# Antibody Fv variants against PaREP2b

The target was PaREP2b from Thermoproteaceae: MRPPVKAVWTSRRKTPDGYYVVVLGLYAKEALGVEAKPAGRFYIYKTKSWQEVLRLINKARELGLDVRT

Starting Fv, numbered sequentially along each chain: VH: QVQLQESGPGLVKPSETLSLTCTVSGSSIEDDLFHWVRQPPGKGLEGLGVILINGFTEYNSALMSRVTISKDNSKSQVSLKMSSLTAADTAVYYCARFSVKDDELVWGQGTTVTVSS VL: DIQMTQSPSSLSASLGDRVTISCSASQGVRKGLNWYQQKPDGTVKLLIYYTSSLQSGVPSRFSGSGSGTDYTLTISSLQPEDIATYYCQQTYYDNGTFGGGTKLEIK

The two are predicted to dock like this:
Amino acid sequence: MRPPVKAVWTSRRKTPDGYYVVVLGLYAKEALGVEAKPAGRFYIYKTKSWQEVLRLINKARELGLDVRT
Amino acid sequence: QVQLQESGPGLVKPSETLSLTCTVSGSSIEDDLFHWVRQPPGKGLEGLGVILINGFTEYNSALMSRVTISKDNSKSQVSLKMSSLTAADTAVYYCARFSVKDDELVWGQGTTVTVSS
Amino acid sequence: DIQMTQSPSSLSASLGDRVTISCSASQGVRKGLNWYQQKPDGTVKLLIYYTSSLQSGVPSRFSGSGSGTDYTLTISSLQPEDIATYYCQQTYYDNGTFGGGTKLEIK
Repeated sequence: MRPPVKAVWTSRRKTPDGYYVVVLGLYAKEALGVEAKPAGRFYIYKTKSWQEVLRLINKARELGLDVRT
Repeated sequence: QVQLQESGPGLVKPSETLSLTCTVSGSSIEDDLFHWVRQPPGKGLEGLGVILINGFTEYNSALMSRVTISKDNSKSQVSLKMSSLTAADTAVYYCARFSVKDDELVWGQGTTVTVSS
Repeated sequence: DIQMTQSPSSLSASLGDRVTISCSASQGVRKGLNWYQQKPDGTVKLLIYYTSSLQSGVPSRFSGSGSGTDYTLTISSLQPEDIATYYCQQTYYDNGTFGGGTKLEIK
């Protein structure tokens, strides 16, 4: 049995239109309870708030998700 | 208008390394995520791997020893390298781009690779 | 490895028919299921993600449903431009396995 995709990926860099981007596997998306757009087998969450990104990163680590920056 | 175009050698010999390029025109790709997917003749789609925004990769586990995906933001290009080719690697190869700006996943037109002596 | 089985592998239907295509997973995929359309010229686009969410610009005659291991794509009234091969893809486990495809033809 293959494990669920648990990855969360993000960086400090904003897109030109001012968004921070968080890339999520489906398991991570559901565990964090966020709405995100499909990007193939991954989901994209974006926000203008670095504090929201930090909240998601901290929650993801608390849940044992694989967080990469 | 943004366009994706795969390009590569067309014909490659067994045991050689395949090099493909997916070129994006009309947009930067720094914030984009890319998939490579292939389709052997008369068969279904097979994912090869993905490259994420800052260059992190995940590969199809059946192929990961032979596949490398890289992204060159300055050239707006994503590359696929696949070593140790056999006839079973004959396929149409697609790149697919998720544009974070546009919230849109778009597939390229595909490029045909034939592995034959 | 997770197996994705599509049925039927091909079908013919008349314009205006309701068409249903099935996708079965060897393990539950928790609604992580996308549908793609591949036109005869080889072009591919996303139709539906997360089982039932319609991608922007996709006609409302397309719909998806399912849970656990069993998922369906429905075309409520078949149009000429719907001639294509349809693929499901599970997005819950790594590798993102695709189904074998369903080729749809118009009678």

All structures and binding effects here are computed estimates that would need confirming by experiment.

1. It seemed from the prediction that heavy F56->L with heavy F98->I left affinity far lower than that of the incumbent, the starting design. F56 in CDR-H2 had rested against target W9 and R68, and F98 in CDR-H3 against target K37, P38, A39 and I44. The variant could not be placed reliably on the target. Both edits traded a flat ring for a smaller aliphatic group, and either could have been responsible.

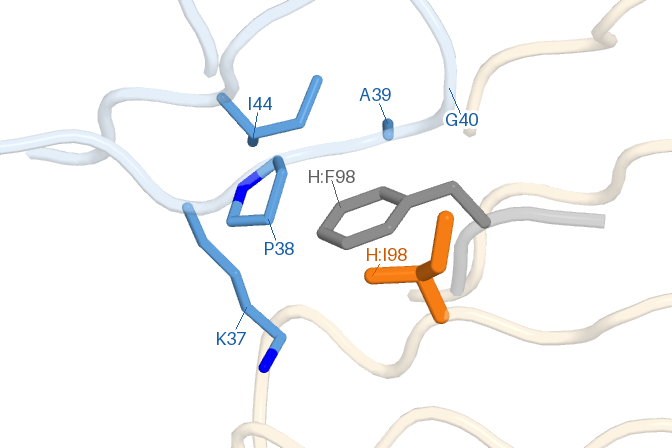
Heavy F98->I by target K37, P38, A39, G40 and I44, with the old side chain gray, the new one orange and the target's residues blue. The close-ups each come from a single predicted structure, whose polar contacts are dashed; only those that persist from model to model count as bonds in the text.

2. The heavy I53->V variant and the incumbent were predicted to bind about equally. In CDR-H2, isoleucine had packed against target W9 and V21, while the shorter valine only grazed target V21 and V23. That extra reach apparently contributed little, and I53 stayed.

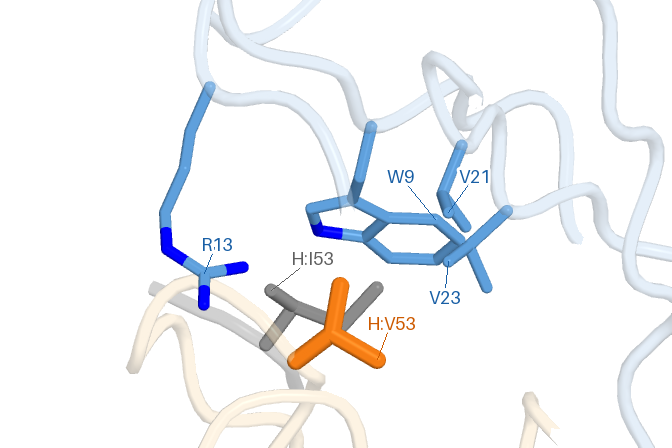
Heavy I53->V with target W9, R13, V21 and V23.

3. Heavy F98->M with light Y92->S was likely a large setback for binding. Besides removing the CDR-H3 ring, the pair removed a CDR-L3 tyrosine that had lain against target P4, L26 and Y27 and made a backbone-to-backbone hydrogen bond with target V5. Serine is too small to cover such a surface. No dependable pose emerged, and the cost could not be divided between the edits.

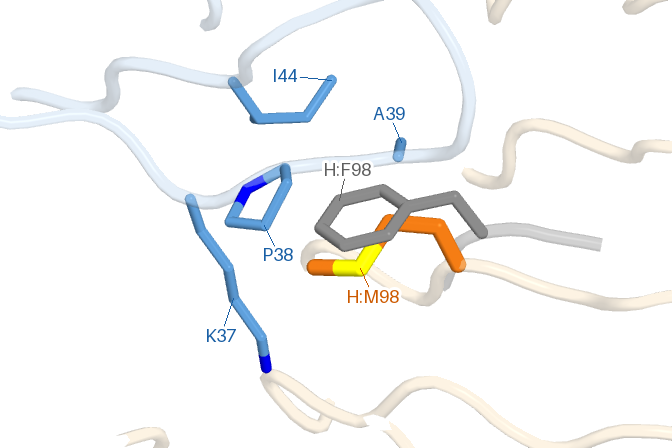
Heavy F98->M beside target K37, P38, A39 and I44.

4. The prediction placed heavy L105->N with light N95->Y far below the incumbent. L105 in CDR-H3 had only brushed target G40, and N95 in CDR-L3 had been at the fringe of target R2 and R41. Such faint contacts did not explain why the variant lacked a credible pose. Changes in polarity and bulk may have disturbed the loops themselves.

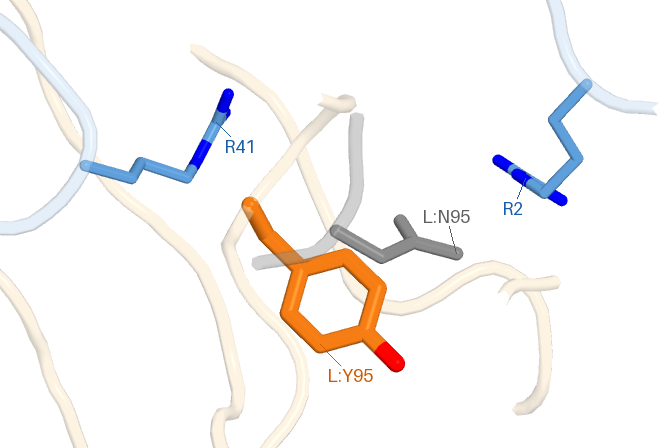
Light N95->Y near target R2 and R41, with the variant laid onto the earlier design's pose.

5. Heavy F98->Y appeared to leave predicted affinity higher, and the variant became the incumbent. The CDR-H3 ring kept its packing on target P38, A39 and I44, though no longer on K37. Tyrosine preserves the flat aromatic face and adds a hydroxyl, which may suit a partly exposed site. No new hydrogen bond was seen, however, so the contacts left the gain unexplained.

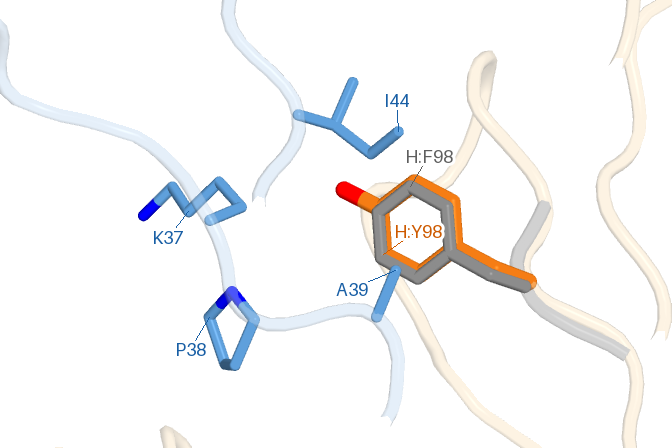
Heavy F98->Y with target K37, P38, A39 and I44.

6. Set against the incumbent, the variant with light Y92->R and light Y93->F was predicted to bind more weakly. In CDR-L3, Y92 had covered target P4, L26 and Y27 and bonded to the V5 backbone, while Y93 had lain along target R2, P3 and P4. Now R92 merely skimmed target V5, and F93 skimmed V5 and R41. Light D94 gained contacts with target P4 and R41, but light Q27 lost target M1. Losing ring packing on the target's proline-rich N-terminus was a plausible cause.

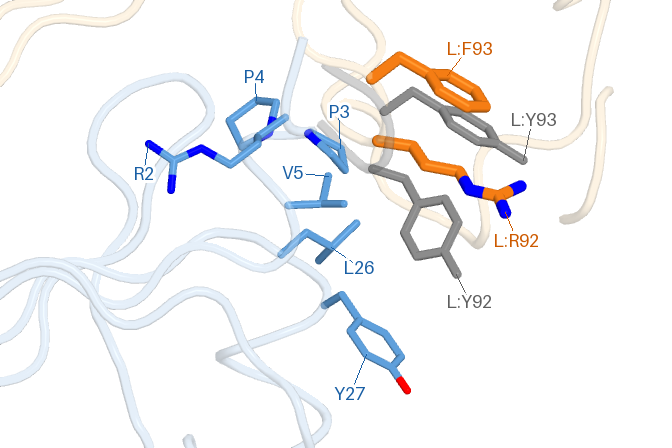
Light Y92->R and Y93->F with target R2, P3, P4, V5, L26 and Y27.

7. Heavy Y98->M was likely a major setback for affinity. The tyrosine had sat on target P38, A39 and I44, and with methionine the model found no trustworthy pose. This edit came alone, suggesting that a flexible hydrophobic chain could not replace a rigid ring here. That reading also fitted variants 1 and 3.

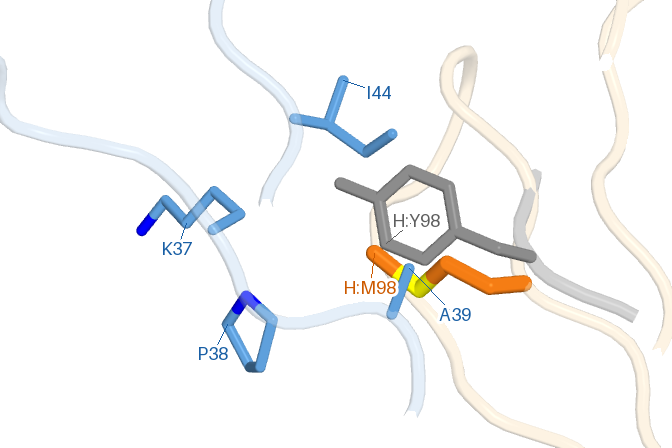
Heavy Y98->M beside target K37, P38, A39 and I44.

8. Computed binding put light D94->E about level with the incumbent. This CDR-L3 aspartate had touched target R2 and formed a salt bridge with target R41. Glutamate bridged to R2 instead and also packed on target V5. One charge pair replaced another, probably an even trade, and D94 stayed.

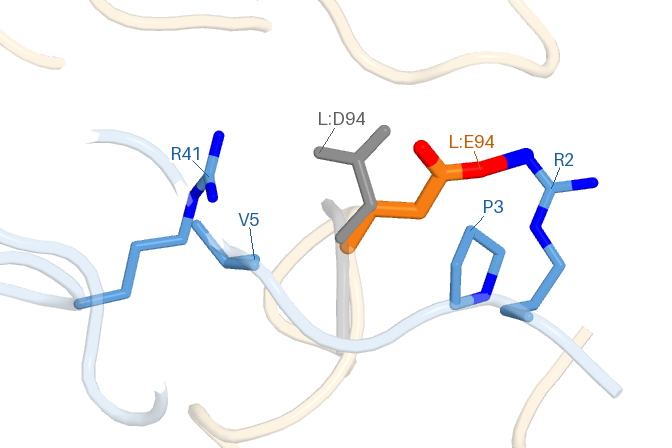
Light D94->E with target R2, P3, V5 and R41.

9. It seemed that heavy E58->L left predicted affinity lower. The CDR-H2 glutamate had packed on target W9 and formed a salt bridge with target R68, whereas leucine packed on target F42. Light D94 gained a backbone hydrogen bond to target R41, and light Y93 lost target P4. The new hydrophobic contact apparently did not repay the lost charge pair and packing.

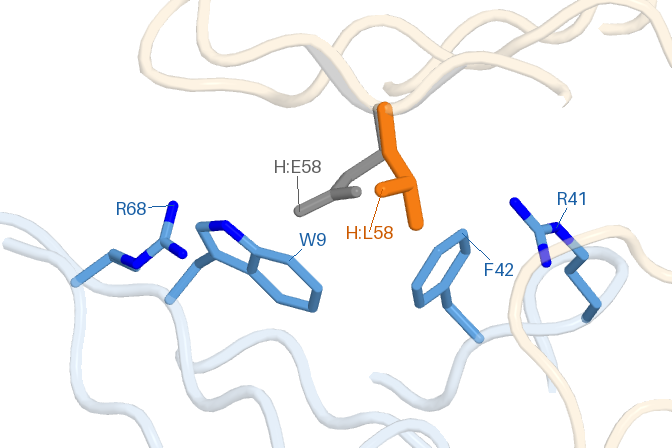
Heavy E58->L among target W9, R41, F42 and R68.

10. The variant with heavy L33->F and light Y93->F was expected to bind more weakly than the incumbent. Both positions kept their target partners: V23 and I44 for heavy 33 in CDR-H1, and R2, P3 and P4 for light 93. Elsewhere, heavy D31, I53 and Y98 lost their packing on target T15, V21 and P38 respectively, while light D94 gained a backbone hydrogen bond to target R41. The bulkier F33 may have displaced its neighbours, though the missing hydroxyl at light 93 could also have mattered.

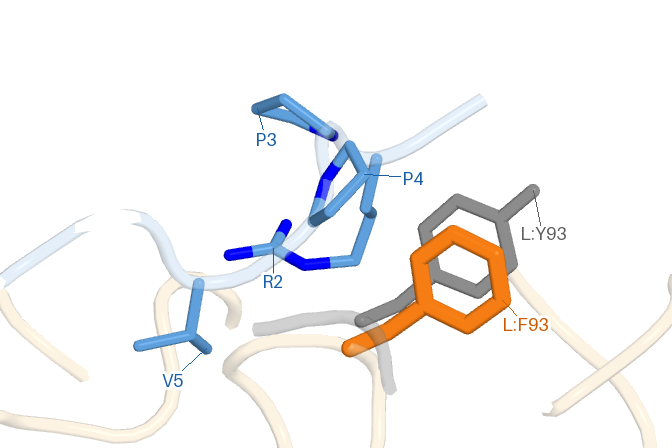
Light Y93->F along target R2, P3, P4 and V5.

11. Heavy E30->I with heavy I53->L was likely an improvement in binding, and both edits were carried forward. I30 in CDR-H1 still packed on target R13 but lacked the glutamate's salt bridge and backbone hydrogen bond to it. L53 reached target W9 as well as V21, where the incumbent's isoleucine had reached only V21. Better hydrophobic fit may have outweighed an exposed charge pair, but neither edit was tested alone.

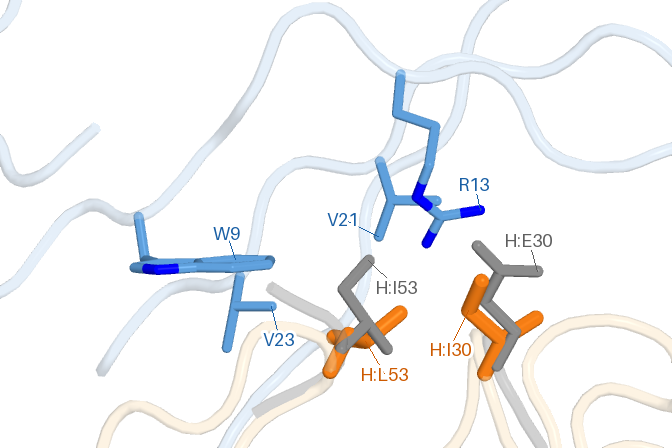
Heavy I53->L and E30->I with target W9, R13, V21 and V23.

12. The prediction ranked light Q27->E about even with the incumbent. The CDR-L1 glutamine had packed on target M1, which glutamate hardly touched. Neither the looser contact with the tip of the target chain nor the added charge seemed to matter much, and Q27 stayed.

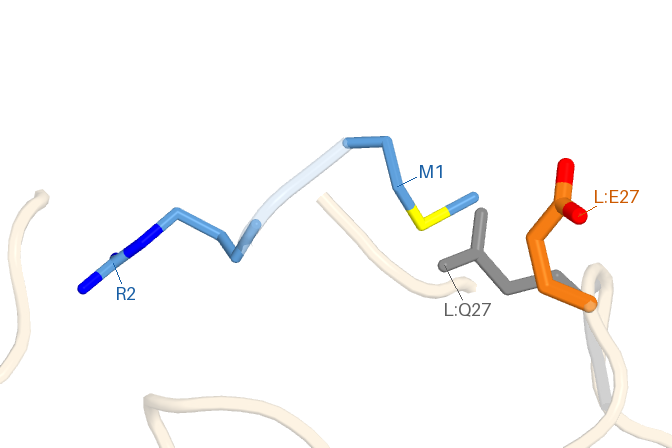
Light Q27->E near target M1 and R2.

13. Heavy F56->N with light R30->H appeared to leave predicted affinity higher, making this the incumbent. F56 had packed on target W9 and R68, while asparagine made only glancing contact with target W9 and T69. Light 30, in CDR-L1, just grazed target L26 both before and after, and heavy L52 lost target V23. These contacts did not account for the gain, which could have come from either edit. The ring at heavy 56 was evidently dispensable here.

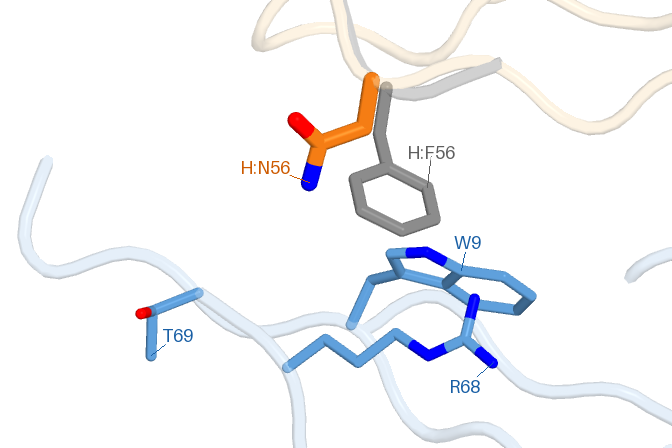
Heavy F56->N with target W9, R68 and T69.

14. Between the light T91->V variant and the incumbent, predicted binding was about the same. Threonine and valine are similar in shape, and both packed on target R41 from CDR-L3, so the hydroxyl seemed unimportant. Added packing of heavy H35 on target G40 and heavy V50 on target R41 brought no clear benefit. T91 stayed.

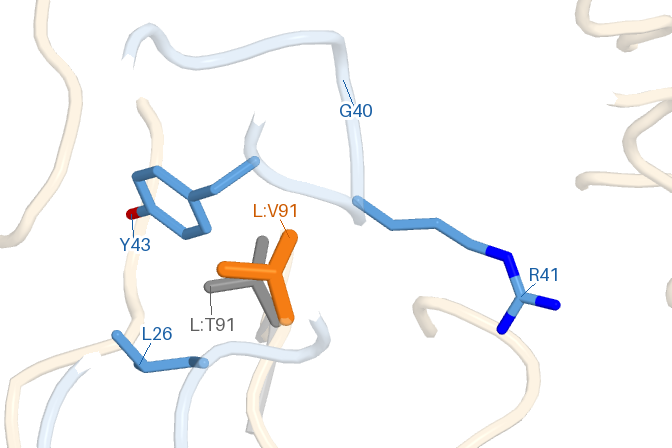
Light T91->V with target L26, G40, R41 and Y43.

15. Heavy N54->E was likely an improvement in affinity, and it joined the incumbent. The CDR-H2 asparagine had scarcely reached target T10 and T69. Glutamate packed against and hydrogen-bonded to target S11, and formed a salt bridge with target R13. Heavy I30 also gained a backbone hydrogen bond to R13, and heavy L52 regained target V23. The longer, charged side chain probably anchored this target loop, supplying an acidic partner like the one given up at heavy 30.

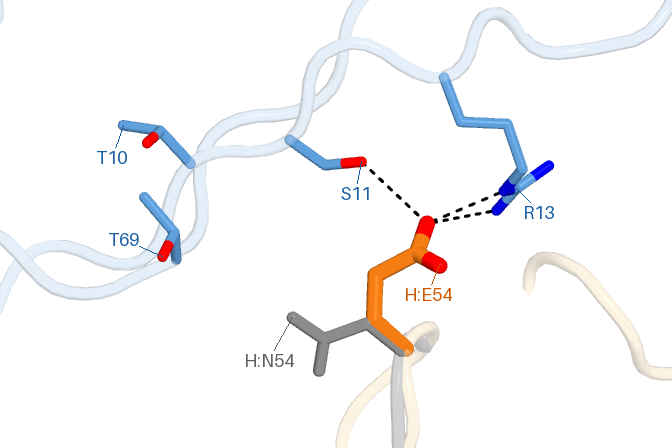
Heavy N54->E with target T10, S11, R13 and T69.

16. Computed binding put heavy L53->I with light Q27->W below the incumbent. Heavy 53 still packed on target V21. Tryptophan kept the contact with target M1 but lacked the hydrogen bond that Q27 had by then made to the target R2 backbone. Light D1 and I2 also lost R2, and heavy L52 lost target V23, although light D94 gained a salt bridge with target R41. The large ring may have unsettled the contacts around R2, but the reversion at heavy 53 could have shared the blame.

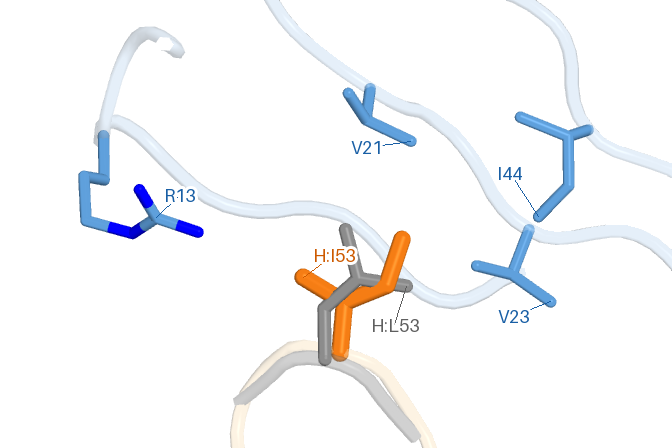
Heavy L53->I with target R13, V21, V23 and I44.

17. It seemed that heavy H35->D with light G96->E left predicted affinity far lower. H35 in CDR-H1 had hydrogen-bonded to the target A39 backbone and packed on G40, whereas aspartate held no stable contact. E96 in CDR-L3 packed on target R41, which glycine had only brushed, but formed no salt bridge. Heavy L33, L52 and M64 gained packing on target I44, F42 and M1 respectively, while light D1 and I2 lost target R2 and heavy I30 lost its hydrogen bond to target R13. The lost H35 bond and two poorly compensated charges were plausible causes.

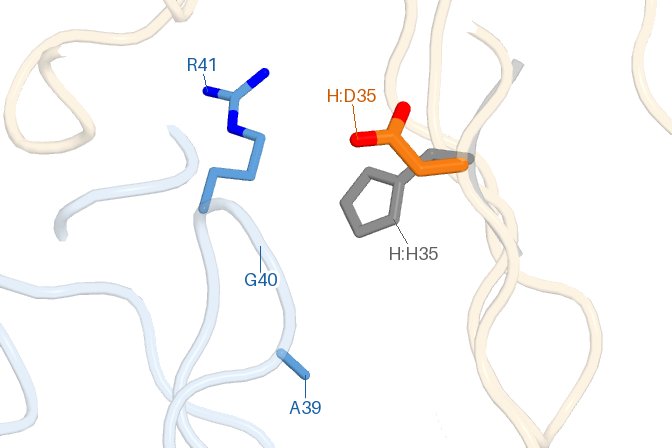
Heavy H35->D beside target A39, G40 and R41.

18. The light D94->E variant and the incumbent were predicted to bind about equally. In this background aspartate already formed a salt bridge with target R2, and glutamate kept it while adding packing on the same residue. As in variant 8, either acid seemed to serve, and D94 stayed.

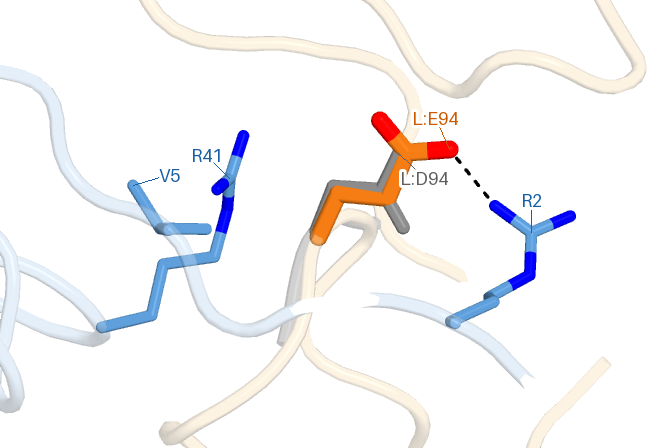
Light D94->E with target R2, V5 and R41.

The best design was variant 15, predicted to bind far better than the start. It carried heavy E30->I, I53->L, N54->E, F56->N and F98->Y, plus light R30->H, and its interface was modelled with confidence.

Final sequence: VH: QVQLQESGPGLVKPSETLSLTCTVSGSSIIDDLFHWVRQPPGKGLEGLGVILLEGNTEYNSALMSRVTISKDNSKSQVSLKMSSLTAADTAVYYCARYSVKDDELVWGQGTTVTVSS VL: DIQMTQSPSSLSASLGDRVTISCSASQGVHKGLNWYQQKPDGTVKLLIYYTSSLQSGVPSRFSGSGSGTDYTLTISSLQPEDIATYYCQQTYYDNGTFGGGTKLEIK

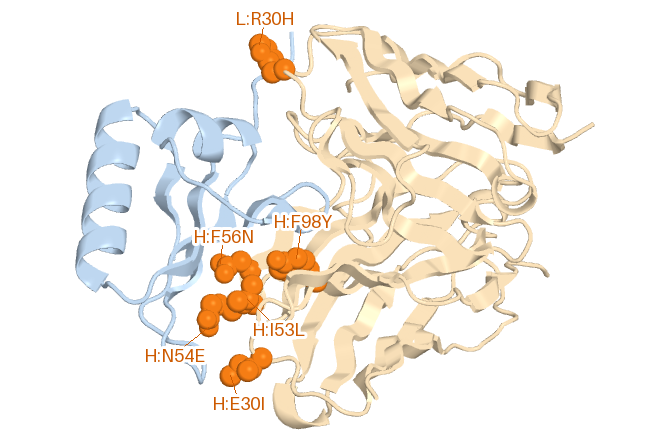
The whole final complex, with the target pale blue, the binder pale orange and side chains that differ from the start as orange spheres.

For PaREP2b, the predictions favored an aromatic ring at heavy 98 over target P38, A39 and I44, with tyrosine ahead of phenylalanine. They also favored keeping heavy H35 on the target A39 backbone, and light Y92 and Y93 along the target's N-terminus and the helix bearing L26 and Y27, although these three were only changed in paired edits. Aliphatic side chains at heavy 50, 52, 53 and 100 covered target W9, V21, V23 and F42.

Around this packing, the predictions favored acids facing the target's basic residues, most clearly heavy E54 at target R13 and heavy E58 at target R68. Heavy D31 at target R13, heavy D103 at target K46, and light D1 and D94 at target R2 completed the modelled set. Light 94 took either acid, light 91 took valine, light 27 took glutamate, and heavy 56 needed no ring.

The edits to avoid on these predictions were a non-aromatic residue at heavy 98 and leucine in place of heavy E58. Paired edits also argued, with less certainty about the cause, against added bulk at heavy 33 or light 27 and 95, asparagine at heavy 105, and acids at heavy 35 and light 96.